# Shaping a minibinder interface against a putative pre-16S rRNA nuclease

The target is a putative pre-16S rRNA nuclease from Actinomycetota, or possibly one domain of it: MNRGRRLGIDVGAVRVGVAICDPDGVLATPLLTVRRDVDGGADLRAIAGLVAEHDAVGVVVGLPRTLAGREGLAAEAARGFADALSGVLDVPVELSDERLTTVVATRQLRERGVKGRKQRAVVDQAAAVAILQGWLDARRLG

The starting design is a 64-residue minibinder: DVERFALYLDFLVEFYVARGRLFEYLERYLKEQYDKYGVKNPEYREVAEKALEKFRRLKAEALQ

Predicted structure:
């Protein structure tokens, strides 16, 4: 049986939220937030370091729904990030469509009045948790 | 940072109780957070304890 931890990734314009699951692939939890570095690649290296540190067997990158304009750019950014990450990792990188429950979960945090830097980090990692957990749930059904 | 720790645990409790699954795994995770951080720091201990209390309350409400 192929067991192991996986990382979940929420790609934002400024920050990348990271989640991780247990070796049995059951429960996703927050890990950390890293800063985007489109030109320098420090974000990719940080994630590769997390993969090695935790012996991760795969990475799941969220693919946001597209609209004409900015939502289309978000999907392109997510695909570009996954492609670049796949180029520096020895483990599979998969895209996973975001679900409405991911949006609801992050809005719940905003409605509770979480402020500033702490709010942004929590929201990023909450989105990554929802992405990874959604992927894990689908595998359990398949 | 204890405030961020509290926000993460509160999110996880609400997120997973709303989904109605994985209660045993979430409880184990919360206990692990207590053991990892709460043993060394009373503020983290209190946060972990409150998260477990909230989890058990919401779980009981969801199972009724």
């Amino acid at each position: 049986m192929n067991r192991g931890r996986r990382l979940g990734i929420d790609v934002g314009a400024v920050r990348v939220g990271v989640a991780i699951c247990d070796p049995d692939g059951v429960l996703a939890t927050p890990l950390l937030t890293v800063r985007r570095d489109v030109d320098g690649g420090a974000d990719l290296r940080a994630i590769a370091g997390l993969v090695a540190e935790h012996d991760a067997v795969g990475v799941v990158v969220g693919l946001p729904r597209t609209l004409a304009g900015r939502e289309g750019l978000a999907a392109e950014a997510a695909r570009g990030f996954a492609d670049a990450l796949s180029g520096v990792l020895d483990v599979p990188v998969e895209l996973s469509d975001e679900r409405l429950t991911t949006v609801v979960a992050t809005r719940q945090l905003r409605e509770r009045g979480v402020k500033g830097r702490k709010q942004r980090a929590v929201v990023d990692q909450a989105a990554a948790v929802a992405i990874l957990q959604g992927w894990l749930d689908a595998r359990r059904l398949g | 940072d204890v405030e961020r720790f509290a926000l993460y645990l509160d999110f996880l409790v609400e997120f997973y109780v709303a989904r109605g699954r994985l209660f045993e795994y979430l409880e184990r995770y919360l206990k692990e957070q207590y053991d990892k951080y709460g043993v060394k720091n009373p503020e983290y201990r209190e946060v972990a304890e409150k998260a477990l209390e909230k989890f058990r309350r919401l779980k009981a409400e969801a199972l009724q």

The site has two parts. One is a loop and strand running from target D22 to P30, with the hydrophobic V26 and L27. The other is a helical surface where nonpolar L109, V122, A126, V129 and A130 lie among polar R112, K118, Q125, Q133 and D137. The binder lays its first helix across both parts, while the following loop and second helix cover the area around target L27.

All structures and binding effects here are computed rather than measured, and may be mistaken. Each mutant is compared with the parent sequence, meaning the best design so far, and a swap is carried forward only where stated.

## 1. Y16H

Binder Y16, in the first helix, rests against target L27 and Q133, and hydrogen-bonds to Q133 and the A28 backbone. In the presence of Y16H, predicted binding appears greatly diminished. The mutant cannot be placed reliably on the target, so its contacts are unknown. Histidine may be too short to make both hydrogen bonds.

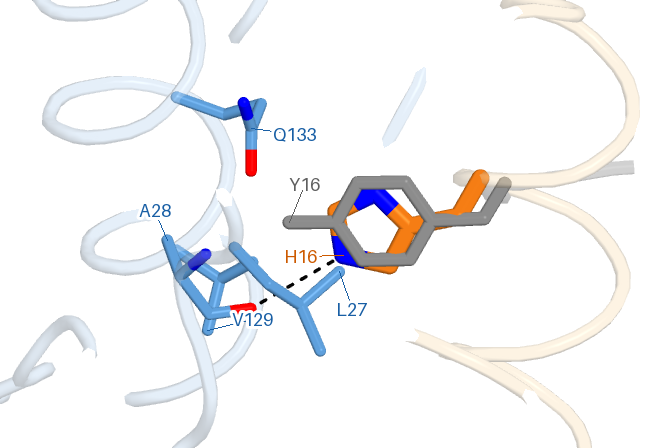
Y16H near target L27, A28, V129 and Q133, with the old side chain gray, the new one orange and target residues blue. In every panel, a dashed line is a polar contact in that particular model; the discussion ignores those that don't recur across predictions.

## 2. Y8Q

Binder Y8, also in the first helix, touches target P30, V122 and Q125, and hydrogen-bonds to Q125. With Y8Q, the binder is predicted to end up binding better, and this mutant becomes the parent sequence. Q8 keeps the hydrogen bond and the contacts with P30 and V122. Elsewhere, binder R4 reaches target V122 and binder Y25 reaches target D22. A slimmer polar side chain probably suits this partly polar spot better than a ring.

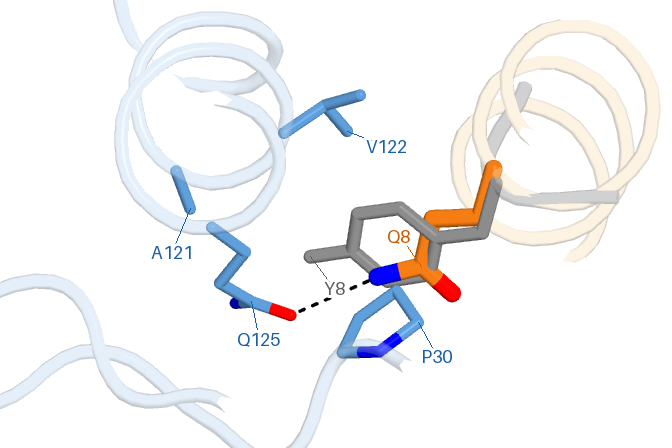
Y8Q beside target P30, A121, V122 and Q125.

## 3. Y16H

Histidine is tried again on the new parent sequence, where binder Y16 still links target Q133 and the A28 backbone. For this binder, Y16H is expected to hinder binding severely. H16 keeps the backbone bond and lies against target L27 and Q133, but loses the hydrogen bond to Q133. This suggests that bridging the two parts of the site matters.

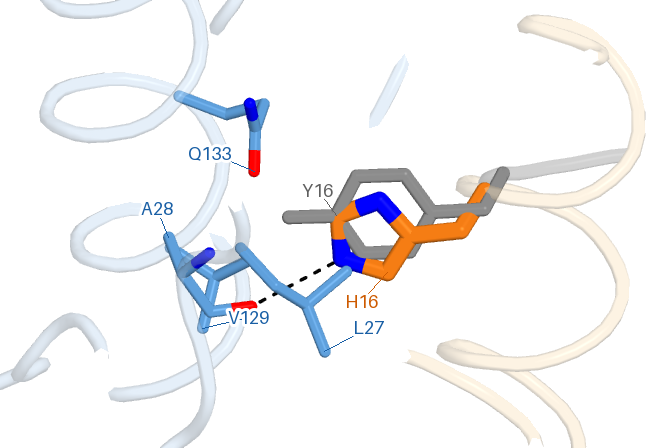
Y16H with target L27, A28, V129 and Q133.

## 4. L12F

Binder L12, midway along the first helix, sits against target P30. In the presence of L12F, modelled binding appears much weaker. No dependable pose emerges, but a plausible explanation is that the rigid ring needs more room than the target strand leaves.

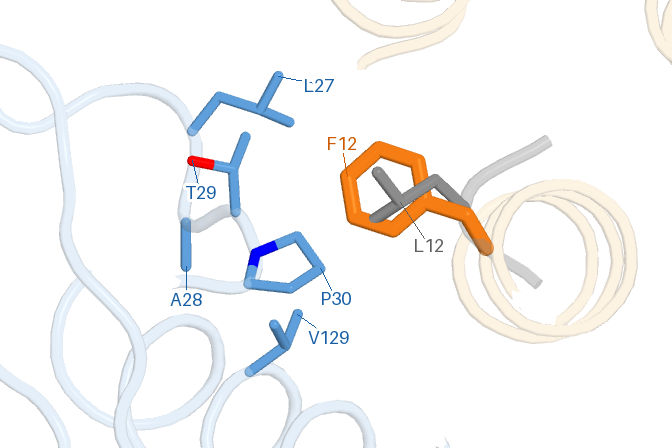
L12F near target L27, A28, T29, P30 and V129.

## 5. L12R

The same leucine, in contact with target P30, now becomes arginine. As for L12R, the binder ends up binding far worse in the prediction. Its placement is again uncertain. A long, charged side chain is probably hard to fit into this largely nonpolar space.

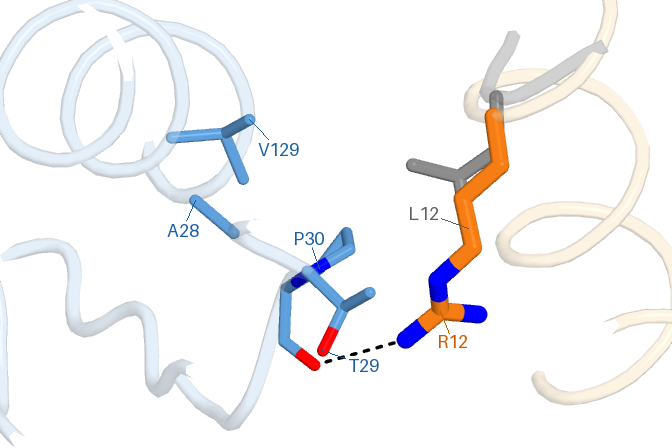
L12R near target A28, T29, P30 and V129.

## 6. L22H

Binder L22, in the loop after the first helix, leans on target V26 and L27. For this binder, L22H is predicted to help binding, and it joins Y8Q in the parent sequence. H22 gives up target L27, keeps V26, and hydrogen-bonds to Q133 and D137. Histidine likely suits this boundary because its ring can cover nonpolar surface while its nitrogens engage polar neighbors.

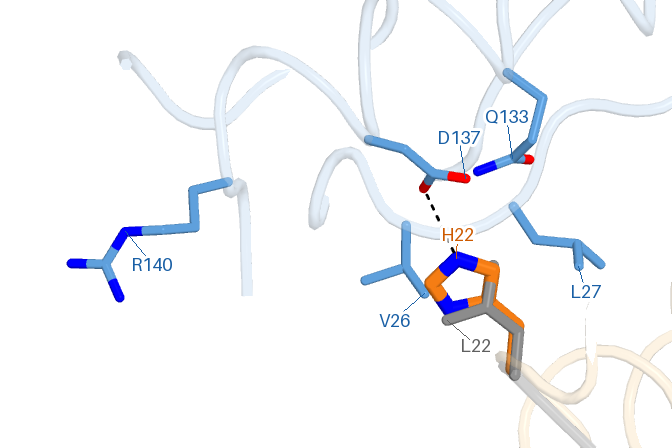
L22H among target V26, L27, Q133, D137 and R140.

## 7. F15H

Binder F15, in the first helix, covers target V129, A130 and Q133. In the presence of F15H, computed binding appears sharply reduced. H15 holds no lasting contact with the target. The small, mostly hydrophobic patch seems to need a larger and less polar ring.

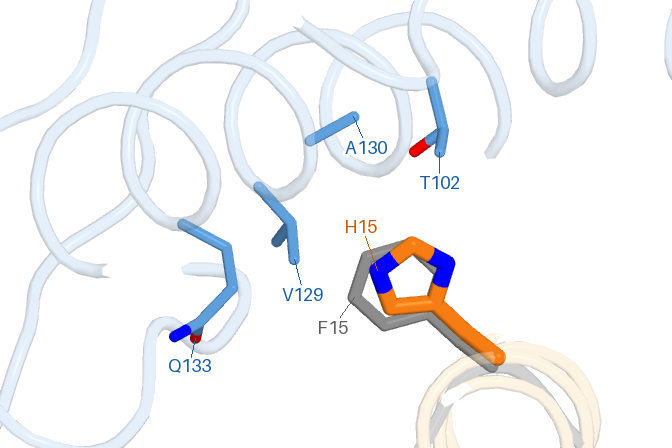
F15H with target T102, V129, A130 and Q133.

## 8. Y29Q

Binder Y29, in the second helix, lies over target L27 and T29. With Y29Q, the binder is expected to end up binding far worse. Glutamine touches the same residues, so the contacts alone do not explain the drop. The broad aromatic face may cover them more effectively.

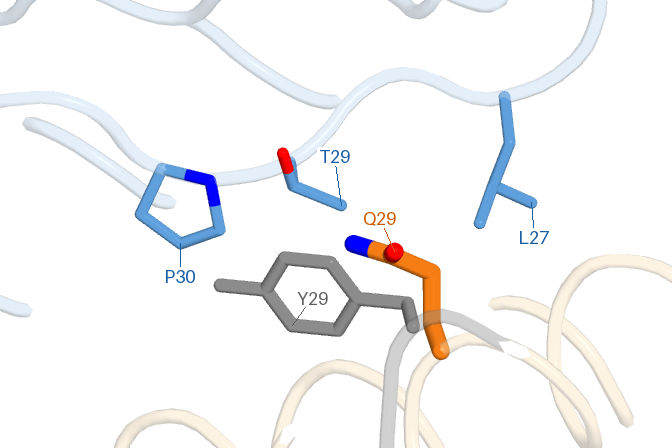
Binder Y29Q beside target L27, T29 and P30.

## 9. L12E

In the current parent sequence, binder L12 touches both target T29 and P30. For this binder, L12E hinders predicted binding. E12 retains both contacts, so the likely cost is stripping water from a carboxylate that has no charged partner.

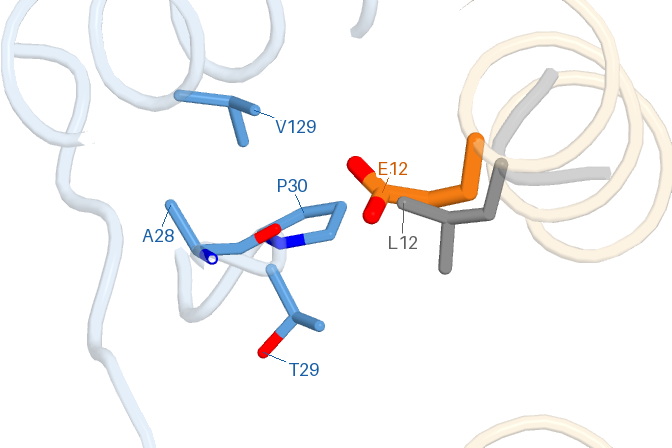
L12E near target A28, T29, P30 and V129.

## 10. L7M

Binder L7, early in the first helix, meets target Q119 and V122. In the presence of L7M, modelled binding appears essentially unaffected. M7 keeps both contacts and also reaches target V114. Either hydrophobic chain seems adequate, and the extra contact brings no clear benefit.

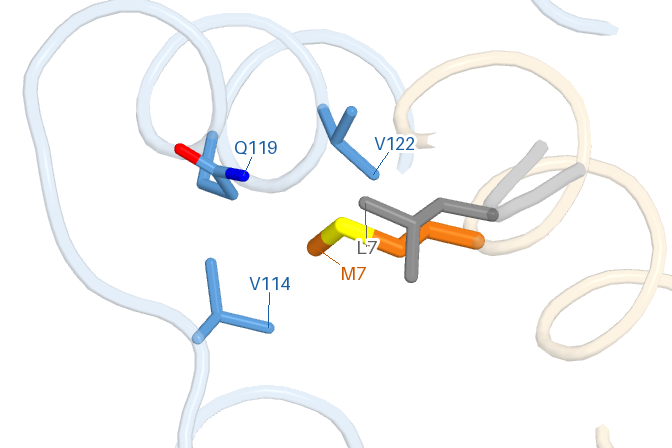
L7M with target V114, Q119 and V122.

## 11. Y16H

This swap returns with H22 now in the binder, and Y16 still bonded to target A28 and Q133. As for Y16H, the binder is predicted to end up binding worse. H16 again keeps its packing and the backbone bond but lacks the bond to Q133. The penalty is milder than before, possibly because H22 also bonds to that glutamine in the parent sequence.

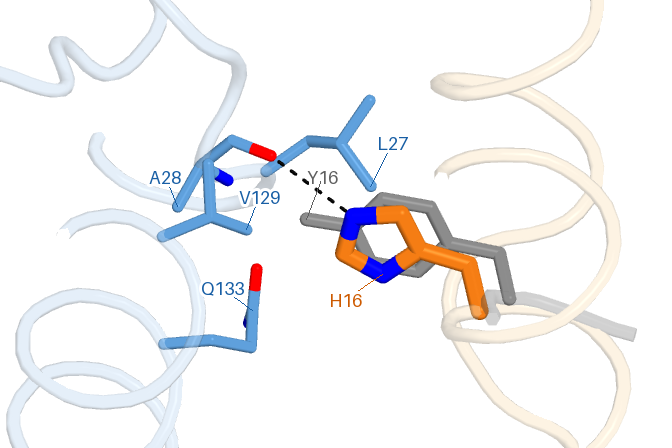
Y16H beside target L27, A28, V129 and Q133.

## 12. Y29T

Binder Y29, resting on target L27 and T29, now becomes threonine. For this binder, Y29T greatly hinders computed binding. The short side chain only grazes those residues, and binder Y25 loses its packing against target D24. Together with Y29Q, this suggests that the position needs both reach and a broad surface.

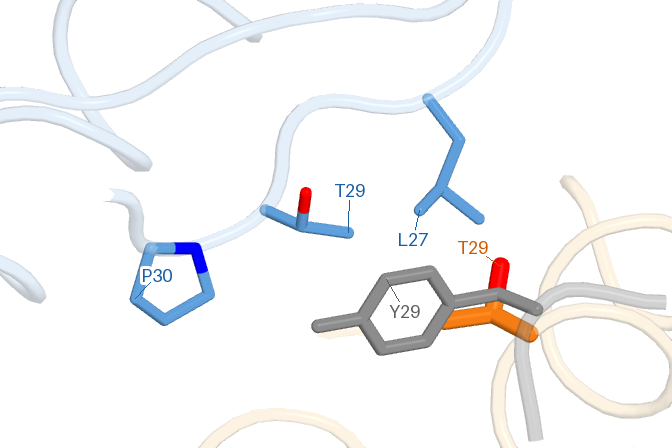
Binder Y29T beside target L27, T29 and P30.

## 13. R4E

Binder R4, near the start of the first helix, touches target V122. In the presence of R4E, predicted binding appears enhanced, and the swap enters the parent sequence. E4 trades that contact for a hydrogen bond to target Q125, while binder E3 settles against target K118. The new bond may account for the gain, and a negative charge may also suit the neighborhood of K118.

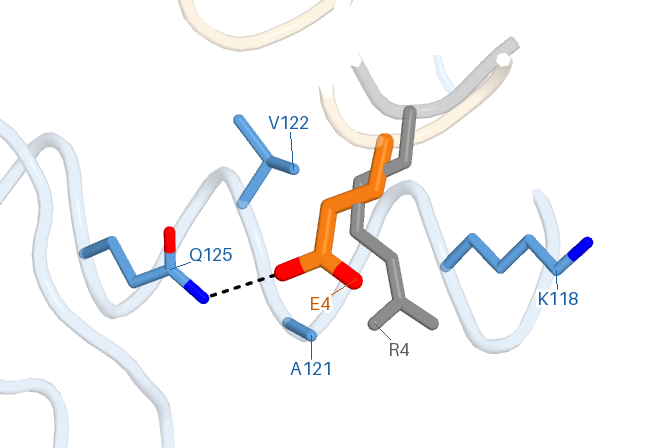
R4E near target K118, A121, V122 and Q125.

## 14. L12A

Binder L12, still against target T29 and P30, is trimmed to alanine. With L12A, the binder is expected to bind about as well as before. A12 makes no persistent contact. Binder F11 now reaches target P30 and binder Q8 bonds to the target L31 backbone, while binder H22 loses its hydrogen bonds. These shifts may offset one another, and the position seems to tolerate lost bulk better than added bulk or charge.

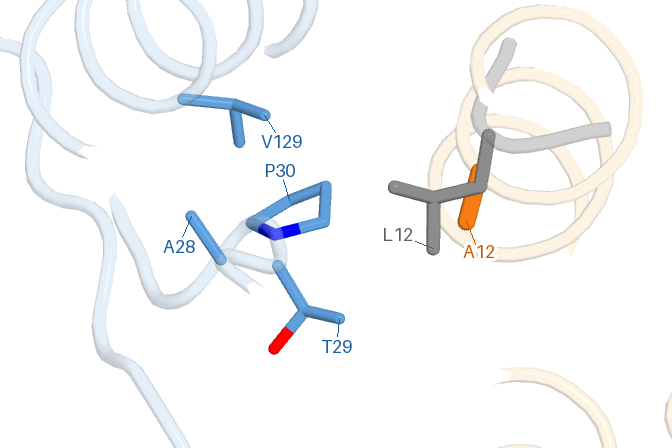
L12A near target A28, T29, P30 and V129.

## 15. E3M

Binder E3, in the first helix, lies along target K118, forms a salt bridge with it, and hydrogen-bonds to target Q119. For this binder, E3M is roughly binding-neutral in the prediction. M3 keeps only the packing against K118. The lost polar interactions may be worth little at the rim, where water competes for them.

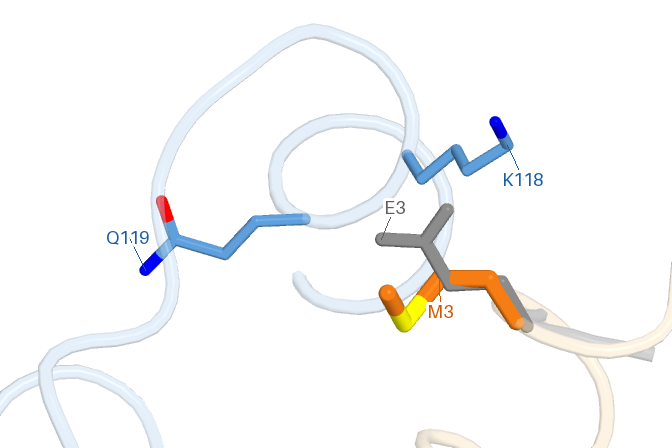
E3M with target K118 and Q119.

## 16. Y16L

Binder Y16, with its hydrogen bonds to target A28 and Q133, becomes leucine. In the presence of Y16L, modelled binding appears greatly diminished. L16 still touches target L27 and Q133 but makes neither bond, and binder D1 and E3 lose contacts with target K118. As with histidine, occupying the spot seems insufficient without tyrosine's reach and hydroxyl group.

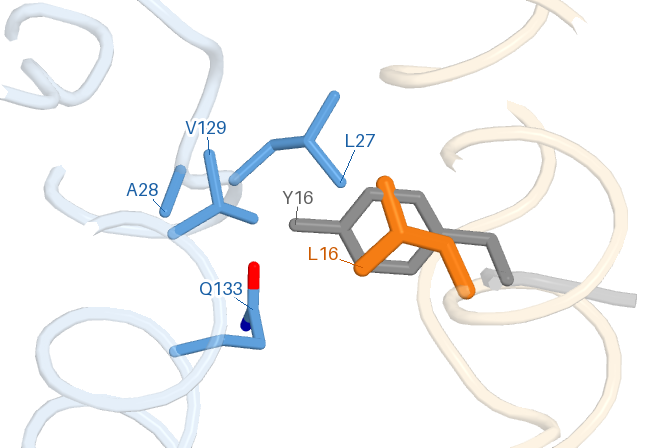
Y16L with target L27, A28, V129 and Q133.

## The final design and what the target wants

The best design carries R4E, Y8Q and L22H. It has a confidently modelled interface and is predicted to bind far better than the start.

Its sequence is: DVEEFALQLDFLVEFYVARGRHFEYLERYLKEQYDKYGVKNPEYREVAEKALEKFRRLKAEALQ

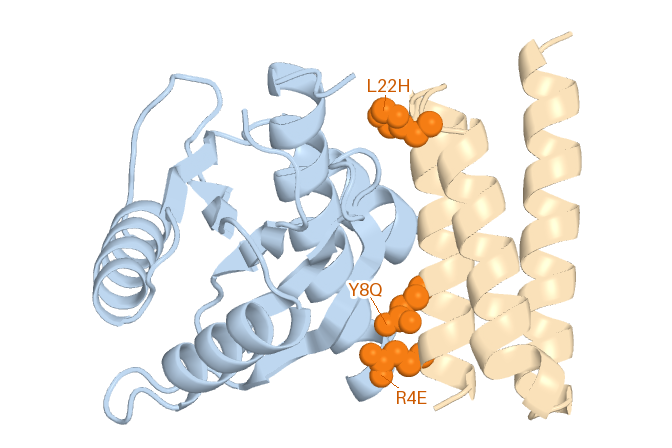
The final complex, with the target pale blue, the binder pale orange, and side chains that differ from the start as orange spheres.

The predictions favor aromatic anchors on the binder: F15 on the patch around target V129 and A130, Y16 bridging the target A28 backbone and Q133, and Y29 over target L27 and T29. Every replacement tried at these positions weakens predicted binding. Binder F11 and Y25 also lie in the interface, but their importance is untested.

Around the anchors, the predictions favor hydrogen-bonding side chains: binder E4 and Q8 facing target Q125, and binder H22 facing target Q133 and D137. Binder positions 3 and 7 accept methionine with little change. At binder position 12, they favor leucine or alanine and argue against a bulky ring or a charge of either sign.